# Residue-level substitutions in a 70-residue minibinder against muconolactone delta-isomerase

The target is muconolactone delta-isomerase from Pseudonocardiaceae; the sequence used may be one domain of it.

Target sequence: MSHHDITSRVPCRSTILGVTVNYLVKATPTGELSTLSAEERDELMAREREVATALIGSGTIAWLWRLPDSGTSVGIWNAESPEALDASLRTLPIFRYHSIEITALAAHPAFPTSLRATAGAA

Starting binder sequence: NRVNVQYNGLGGNIIKLQLKSLEEAEAYLAYAEDLLRRHAAGEETFSDEQVRALREMRRRLRAARDRLRQ

In silico complex, binder last:
């Protein structure tokens, strides 16, 4: 089938359904998180692990790391749009307790084309 | 050439976008505009605070889009 498909970098009104974008997401805890008791934090984190595990299992979160000297997490998220990404992020119980930095990623020319999804390639 | 945008999300937390293209800015702007449209049409319910945050998001994204056009 055609590799010249409609997954181009068309403006949002013309964005083709099914195109997946990789987002670099950094989540840094805010001071609001420290207002929770240890028990509240433990319960929150237990629910967080459940939701994060589901998102990892579905492929919505492809990678997730923690910076070694901070509470900041770094991940690669897959979503079809800013709305889809925001919806996925908001399912996480701890989302509201973090400032969130988001960068859409494009394909790197050194990475083999045969291994890249056609979605989000730029 | 990149433009950074910061706004309060629907949950009140800070969202920071690093936008490197007009296409990215337009996608986020369309999202903010659609949420406001849905609210005005009664299709989505947001608090007054959330509506103010969405209007500010839209304003900041319009400014970012304009900068990326230059």
């Amino acid at each position: 089938m055609s590799h010249h498909d409609i997954t181009s970098r068309v403006p949002c009104r013309s964005t083709i359904l099914g195109v997946t974008v990789n987002y670099l997401v950094k989540a840094t805890p805010t001071g609001e998180l420290s207002t929770l008791s240890a028990e509240e934090r433990d319960e929150l984190m237990a629910r967080e692990r459940e939701v994060a595990t589901a998102l990892i299992g579905s492929g919505t979160i492809a990678w997730l790391w923690r910076l070694p000297d901070s509470g900041t997490s770094v991940g690669i998220w897959n979503a079809e749009s800013p709305e889809a990404l925001d919806a996925s992020l908001r399912t996480l119980p701890i989302f509201r307790y973090h400032s969130i930095e988001i960068t859409a990623l494009a394909a790197h020319p050194a990475f083999p084309t045969s291994l890249r999804a056609t979605a989000g390639a730029a | 050439n990149r433009v950074n945008v910061q706004y309060n999300g629907l949950g009140g937390n800070i969202i920071k976008l690093q936008l490197k293209s007009l296409e990215e800015a337009e996608a986020y702007l369309a999202y903010a505009e659609d949420l406001l449209r849905r609210h005005a049409a009664g299709e989505e319910t947001f608090s007054d605070e959330q509506v103010r945050a969405l209007r500010e998001m839209r304003r900041r994204l319009r400014a970012a889009r304009d900068r990326l056009r230059q």

Every structure and every outcome described here comes from computation by a structure prediction model; none of it has been measured at the bench.

Variant 1 carries three substitutions in the binder, L10E, E23D and Y31N, and it ranks far worse than the reference, which at this point is the starting design. In the reference, L10 sits in a loop and makes only slight contact with target D86 and R90, while E23, on the first helix, has no lasting contact with the target. Y31, on the same helix, does much more: its ring lies against target P82, E83 and D86, and it hydrogen-bonds to D86. With the three changes together, the model no longer settles on a placement for the binder, so no new contacts can be read. Asparagine is smaller than tyrosine and has no aromatic ring, which may cost the contact with P82, but the variant does not separate this from the effects of the other two changes. The starting design remains the reference.

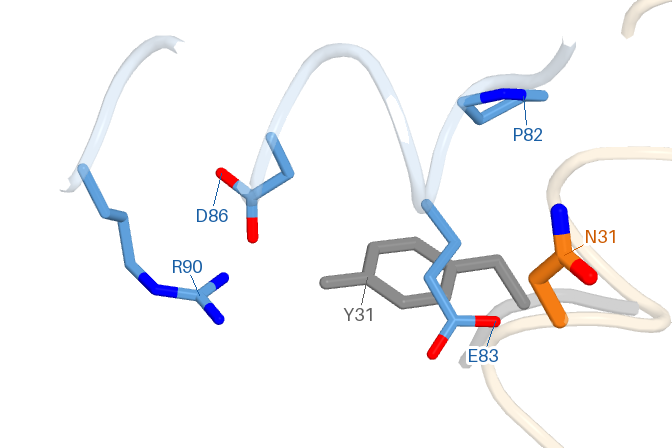
Close-up of Y31N, laid onto the reference's pose, with the old side chain in gray, the new one in orange and target residues P82, E83, D86 and R90 in blue. Each close-up shows one of several predicted models, with close polar atoms joined by dashes; the description keeps to bonds found in a majority of the models.

Variant 2 combines Q18Y, E23M and E24W, and by the model it is much less likely to bind than the reference. Q18 lies on the binder's second strand, where it hydrogen-bonds to target E101, touches T103 and pairs backbone to backbone with I102. E24, at the helix, rests against target A104, and E23 again has no steady partner. The variant yields no dependable placement, so the fate of these contacts is unknown. Tyrosine and tryptophan are both much bulkier than the residues they replace, and a plausible inference is that the space near T103 and A104 does not easily take them. Which of the three changes does the damage cannot be told. The reference is unchanged.

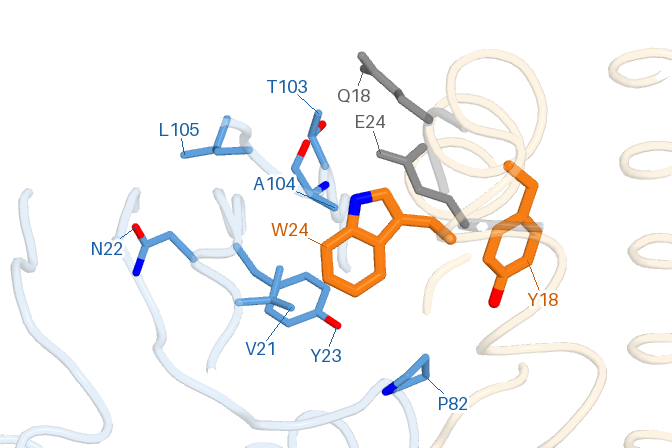
Close-up of Q18Y and E24W, laid onto the reference's pose, with target residues V21, N22, Y23, P82, T103, A104 and L105.

Variant 3 makes the single substitution Y31H on the binder's first helix, and it ranks worse than the reference. The listed contacts of the residue itself survive: H31 still lies against target P82, E83 and D86 and still hydrogen-bonds to D86. The losses appear elsewhere, where binder N13 gives up its contact with target F95 and binder E24 its contact with target A104. Histidine keeps an aromatic ring but a smaller and more polar one, so it may hold the helix against P82 less firmly. The contacts at position 31 do not show this directly. The starting design stays as the reference.

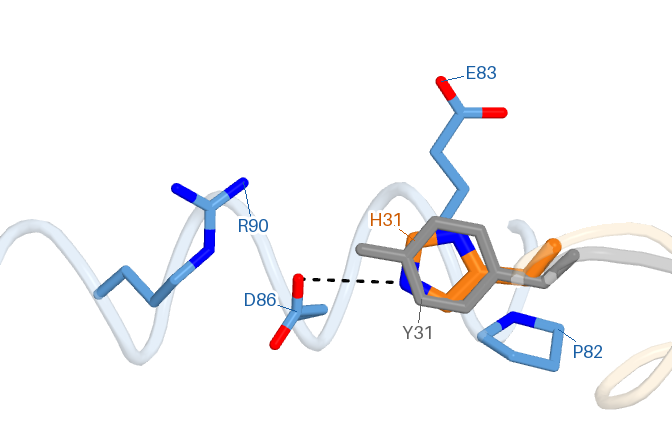
Close-up of Y31H, with target residues P82, E83, D86 and R90.

Variant 4 brings together R2P, I14T and Y28H, and it outperforms the reference in silico. R2 is in a loop with no steady contact to the target, and P2 has none either. On the second strand, I14 touches target S99 with its side chain and pairs through its backbone with target I100; T14 keeps the backbone pairing and gives up the side-chain contact. On the helix, Y28 rests against target P82, and H28 does the same. One possible reading is that a small, polar threonine suits a position beside the polar S99 better than a greasy isoleucine does, but the three changes arrive together and none can be credited alone. This variant becomes the reference, so P2, T14 and H28 are carried forward.

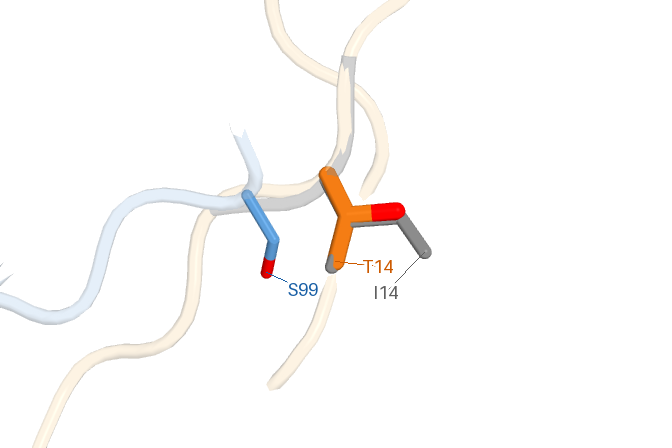
Close-up of I14T, with target residue S99.

Variant 5 makes one substitution, I15V, on the second strand, and the modelled interaction gets weaker. In the reference, the side chain of I15 is in firm contact with target I100. V15 makes only marginal contact with I100 and I102. Valine has the same greasy, branched character as isoleucine but is one carbon shorter, which probably leaves the contact with I100 less well filled. The reference, with I15, is kept.

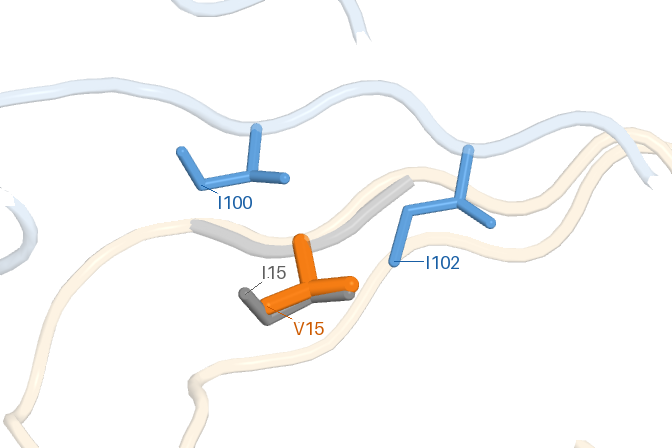
Close-up of I15V, with the old binder laid onto the new pose and target residues I100 and I102.

Variant 6 replaces a charged residue with an aromatic one, K16F, and ranks worse than the reference. K16 lies on the second strand, where its backbone pairs with target I100 and I102 and its side chain runs along target E101. F16 keeps both backbone pairings and touches more of the target, reaching S99 and I100 as well as E101. The wider contact does not pay off in the prediction. Lysine is positive and E101 negative, so the likely loss is a favorable pairing of charges that phenylalanine cannot offer. K16 stays in the reference.

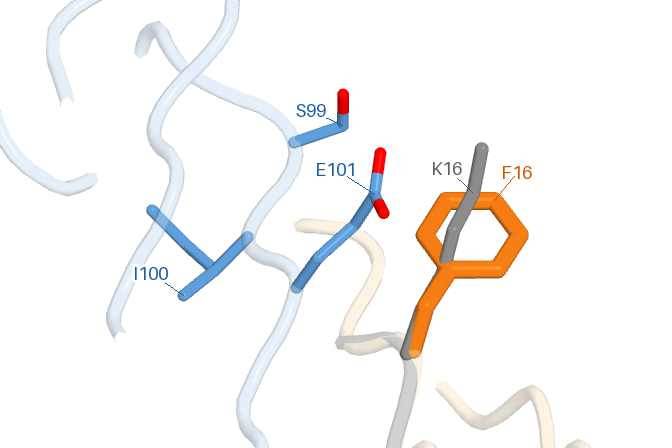
Close-up of K16F, with target residues S99, I100 and E101.

Variant 7 substitutes L17H on the second strand, and it underperforms the reference by a wide margin in silico. L17 rests against target I102, and H17 still does. Around it the contacts shift: binder T14 now touches target S99 and binder I15 touches target F95, while binder L10 loses its hold on target R90. Histidine is more polar than leucine and so is probably a poorer partner for the greasy I102, even though the two remain in contact. The reference keeps L17.

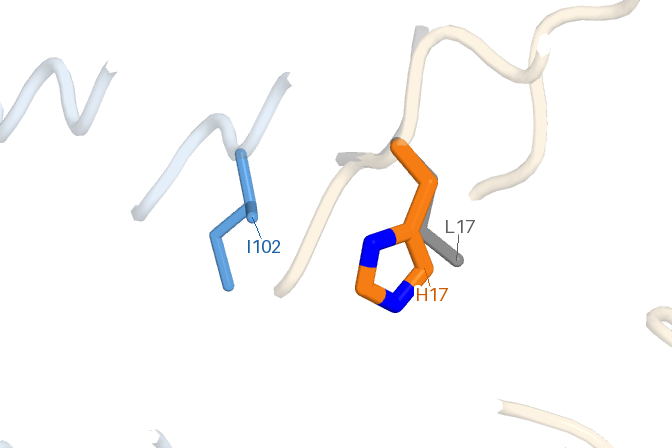
Close-up of L17H, with target residue I102.

Variant 8 tests Y31H again, this time in the reference that carries P2, T14 and H28, and it ranks far worse. As before, H31 retains its contacts with target P82, E83 and D86 and its hydrogen bond to D86. The one listed loss is the contact between binder E24 and target A104. The same inference applies as in the starting design: the smaller, more polar ring may be a weaker anchor than tyrosine. The contact list alone does not account for so large a drop. Y31 remains in the reference.

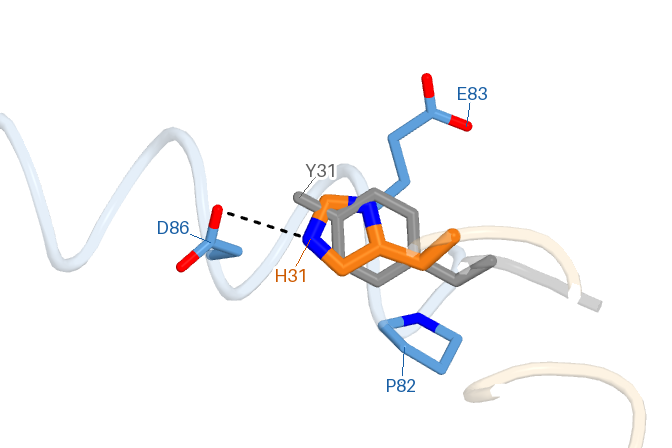
Close-up of Y31H in the later reference, with target residues P82, E83 and D86.

Variant 9 places a proline in the first helix, D34P, and by the model it is far less likely to bind. In the reference, D34 sits close to target E83, and since both are negative the pairing is unfavorable on its face. Removing the charge brings no benefit here, because the model finds no reliable placement for the variant. Proline tends to break or bend a helix when placed within it, and this probably outweighs any relief from the like charges. The reference keeps D34.

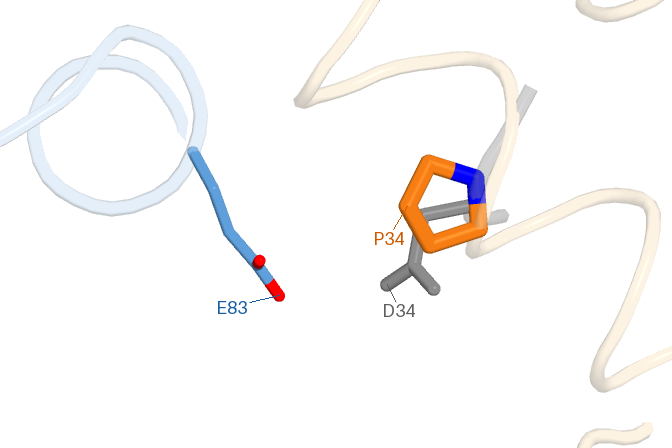
Close-up of D34P, laid onto the reference's pose, with target residue E83.

Variant 10 changes three neighbors on the second strand, K16F, L17V and Q18P, and it ranks far below the reference. These residues form the center of the strand's contact with the target: K16 pairs through its backbone with I100 and I102 and lies along E101, L17 rests against I102, and Q18 pairs through its backbone with I102 while also hydrogen-bonding to T103. With all three replaced, no dependable placement emerges. Proline has no backbone N–H to offer to a strand pairing, so Q18P is a likely contributor, though the variant does not isolate it. The reference is retained.

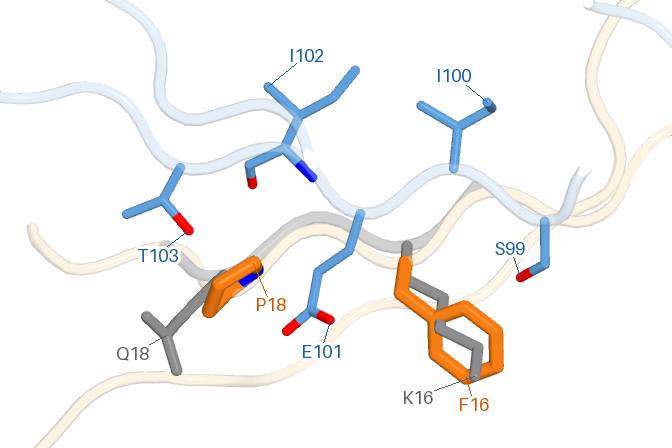
Close-up of K16F and Q18P, laid onto the reference's pose, with target residues S99, I100, E101, I102 and T103.

Variant 11 is the single substitution I15P, and the modelled interaction becomes much weaker. I15 normally lies against target I100 from within the second strand. With P15 in place, the model cannot settle the binder on the target. Proline fits poorly inside a strand and also has a smaller greasy surface than isoleucine, so both the strand and the contact with I100 are probably compromised. The reference continues with I15.

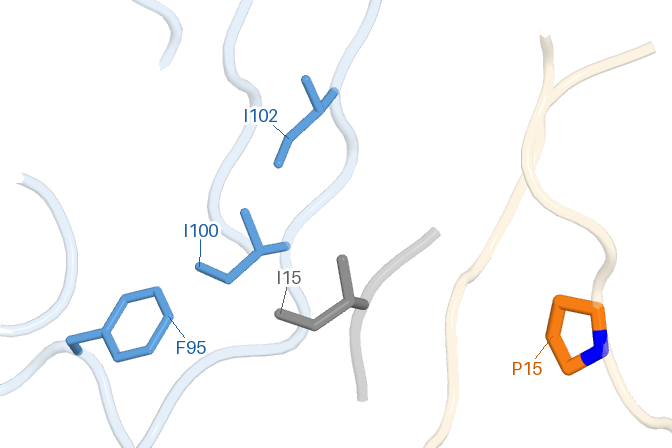
Close-up of I15P, laid onto the reference's pose, with target residues F95, I100 and I102.

Variant 12 joins T14W, Q18R and D34R, and it ranks worse than the reference. On paper, its contacts look attractive. R18 forms a salt bridge with target E101, touches T103 and keeps the backbone pairing with I102, and R34 turns a clash of like charges into a salt bridge with target E83. W14 keeps the backbone pairing with target I100 but adds no listed side-chain contact. Elsewhere, binder Y31 loses its contact with target P82. The two new salt bridges do not make up for whatever is lost, and the bulk of tryptophan at position 14 is one possible cost. The variant cannot say which change is responsible, and the reference stands.

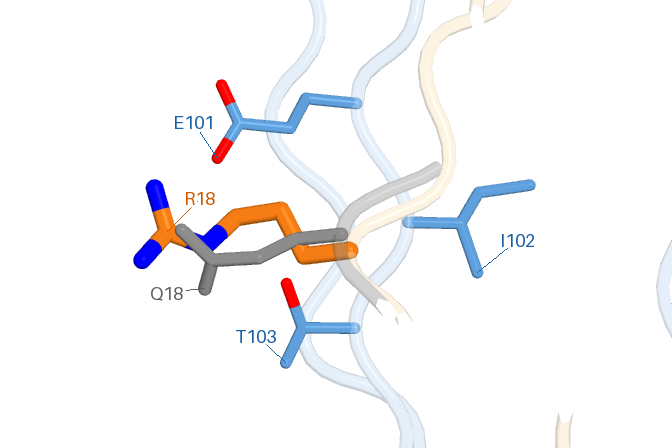
Close-up of Q18R, with target residues E101, I102 and T103.

Variant 13 isolates a large aromatic at position 14 with T14Y, and it ranks far worse. Y14 keeps the backbone pairing with target I100 and its side chain gains a contact with target S99 that T14 does not have. Binder L10, in the nearby loop, loses its contact with target R90. Tyrosine is much larger than threonine, and the likely reading is that its bulk disturbs the fit more than the contact with S99 helps. T14 stays in the reference.

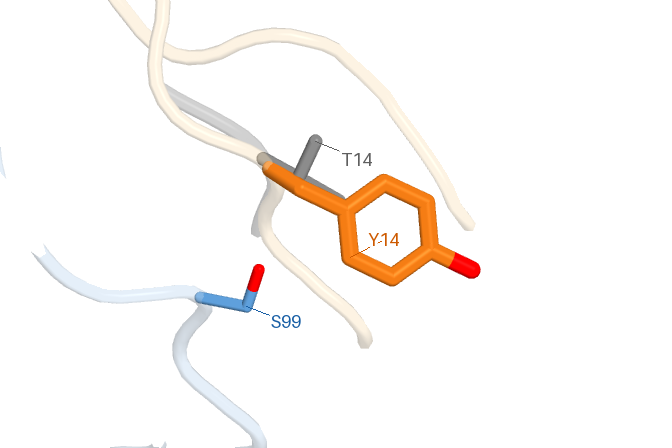
Close-up of T14Y, with target residue S99.

Variant 14 combines N13G, K16F and Y31S, and it is far less likely to bind, by the model. Each position contributes to the reference's interface. The side chain of N13 hydrogen-bonds to the backbone of target F95 and H98 and touches R96, K16 lies along E101, and Y31 contacts P82, E83 and D86. The variant gives no trustworthy placement. Glycine has no side chain with which to make the hydrogen bonds of N13, and serine lacks the ring of Y31, so several anchors are probably weakened at once. Their separate shares remain unknown, and the reference is unchanged.

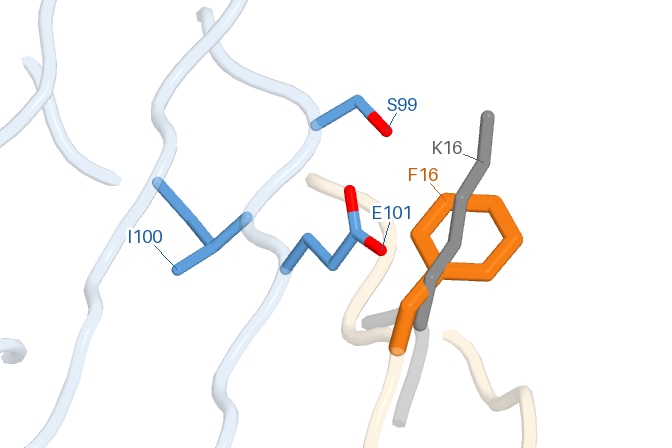
Close-up of K16F, with target residues S99, I100 and E101.

Variant 15 reshapes three greasy side chains, L10V, I15A and A27L, and it falls far below the reference in the ranking. In the reference, L10 rests against target R90, I15 against target I100, and A27, on the helix, against target P82. The first two substitutions make the side chain smaller and the third makes it larger. No stable placement is predicted. Alanine is too short to fill the space of isoleucine, which may explain part of the loss, but the variant leaves the three effects entangled. The reference is kept.

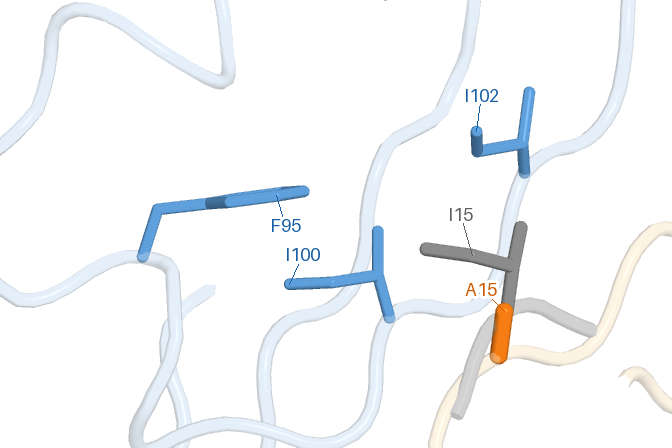
Close-up of I15A, laid onto the reference's pose, with target residues F95, I100 and I102.

Variant 16 makes the substitution K20N in the loop after the second strand, and it ranks better than the reference. The change at the interface is small: K20 only grazes target T103, and N20 grazes both T103 and A104. Asparagine is shorter than lysine and uncharged, which may suit this small, uncharged patch, but such light contacts do not fully explain the gain. As a single substitution, K20N earns the improvement by itself. The variant becomes the reference, so N20 joins P2, T14 and H28.

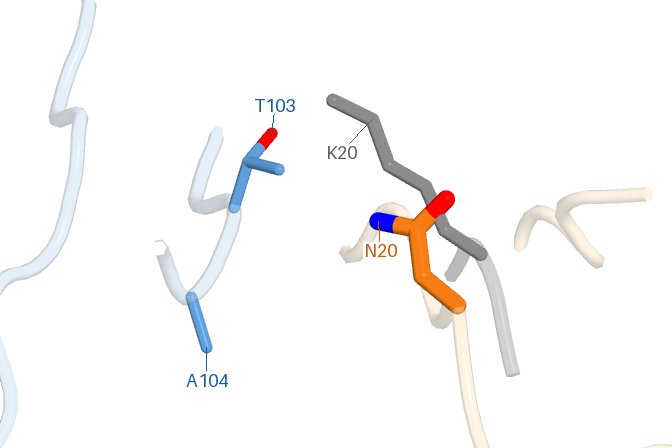
Close-up of K20N, with target residues T103 and A104.

Variant 17 substitutes G11S in the loop ahead of the second strand, and it underperforms the reference heavily in silico. G11 makes only a passing contact with target R96, whereas S11 lies against target F95. The whole binder shifts on the target: binder N13 gains a contact with F95, but L10 loses R90, E24 loses A104 and Y31 loses P82. Glycine is the smallest residue, and even the modest side chain of serine may be enough to push the loop away from its place. The reference keeps G11.

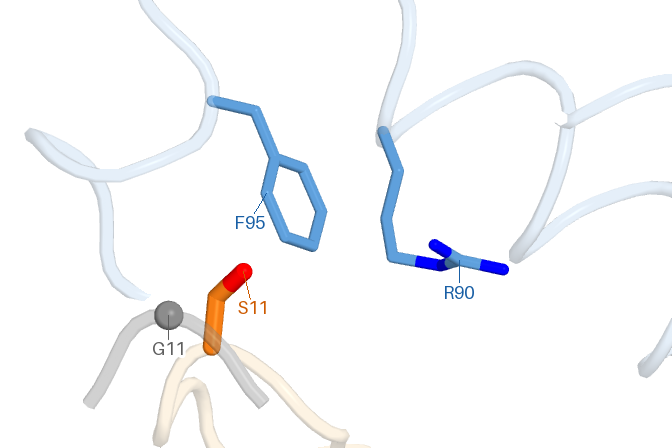
Close-up of G11S, with target residues R90 and F95.

Variant 18 shortens an acidic side chain on the first helix, E24D, and ranks about level with the reference. E24 rests against target A104, while D24 only just reaches it. Aspartate has the same charge as glutamate and is one carbon shorter, which fits the thinner contact. The near-equal outcome suggests that this contact carries little weight by itself. With no gain to carry forward, E24 stays in the reference.

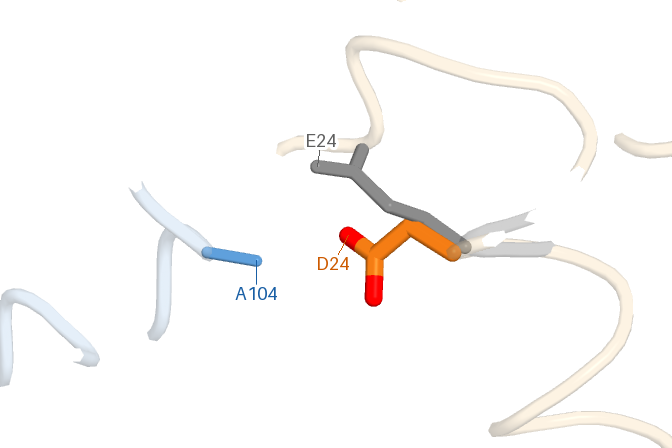
Close-up of E24D, with target residue A104.

Variant 19 combines I15F, K16E and E23F, and it ranks far worse than the reference. I15 contacts target I100, K16 lies along the negative target E101, and E23 has no steady contact. The model gives no reliable placement for the changed binder. K16E sets a negative side chain beside E101 where a positive one had been, so repulsion between like charges is a likely part of the loss. The bulkier F15 and the greasy F23 may matter too, and the variant does not tell them apart. The reference remains as it was.

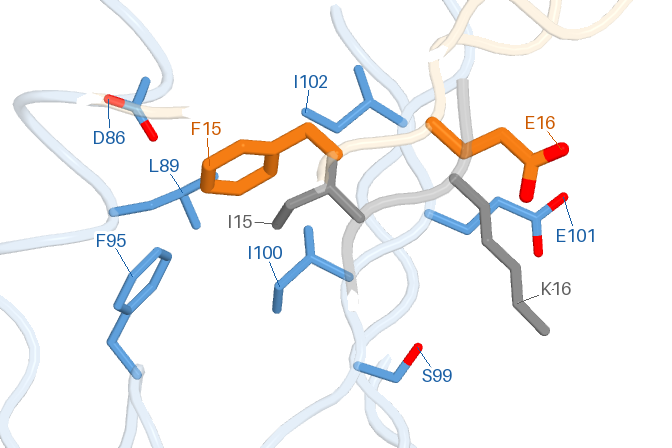
Close-up of I15F and K16E, with target residues D86, L89, F95, S99, I100, E101 and I102.

The best design overall is therefore the K20N variant, which differs from the starting design by R2P, I14T, Y28H and K20N. It ranks far better than the starting design, and the model places it on the target with confidence.

Final binder sequence: NPVNVQYNGLGGNTIKLQLNSLEEAEAHLAYAEDLLRRHAAGEETFSDEQVRALREMRRRLRAARDRLRQ

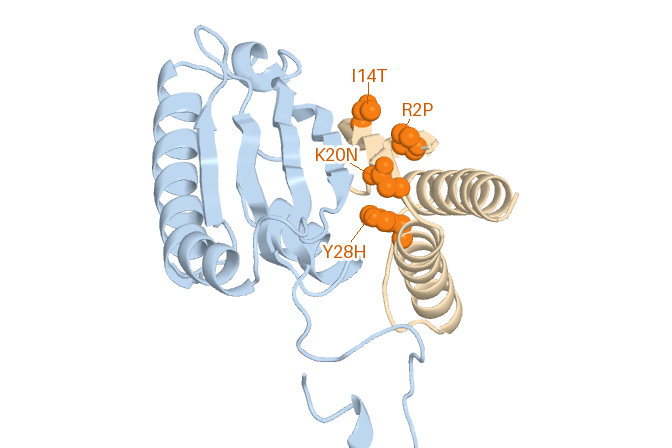
The whole final complex, with the target in pale blue, the binder in pale orange and the side chains that differ from the start as orange spheres.

Taken together, the predictions favor a binder that lays its second strand along target residues 99 to 103 and braces it with the first helix against P82, E83 and D86. On the strand, position 15 wants a full-sized, branched greasy side chain against I100: isoleucine outranks valine and proline in single substitutions, and alanine and phenylalanine fail only in company with other changes. Position 16 favors a positive residue beside E101, since phenylalanine alone ranks worse despite touching more of the target. Position 17 favors leucine against I102 over the more polar histidine. Position 14 appears to want something small. Threonine arrives in a successful combination, and tyrosine alone is strongly disfavored.

On the helix, Y31 is the clearest anchor. Histidine ranks lower in both backgrounds, even with its listed contacts intact. Position 24 is more forgiving, with aspartate about equal to glutamate. In the loops, G11 is best left without a side chain, and asparagine is favored over lysine at position 20. The side chain of N13 holds the backbone of F95 and H98, but its only test comes alongside two other changes, so its importance is likely rather than shown.

The predictions advise against proline within the strand at position 15 or within the helix at position 34, and against large aromatics at position 14. They also caution against judging a substitution by its contacts alone. Added contact at positions 11, 14 and 16 accompanies lower rankings, and new salt bridges from positions 18 and 34 do not rescue the variant that contains them. Whether arginine at either position would help without T14W remains open.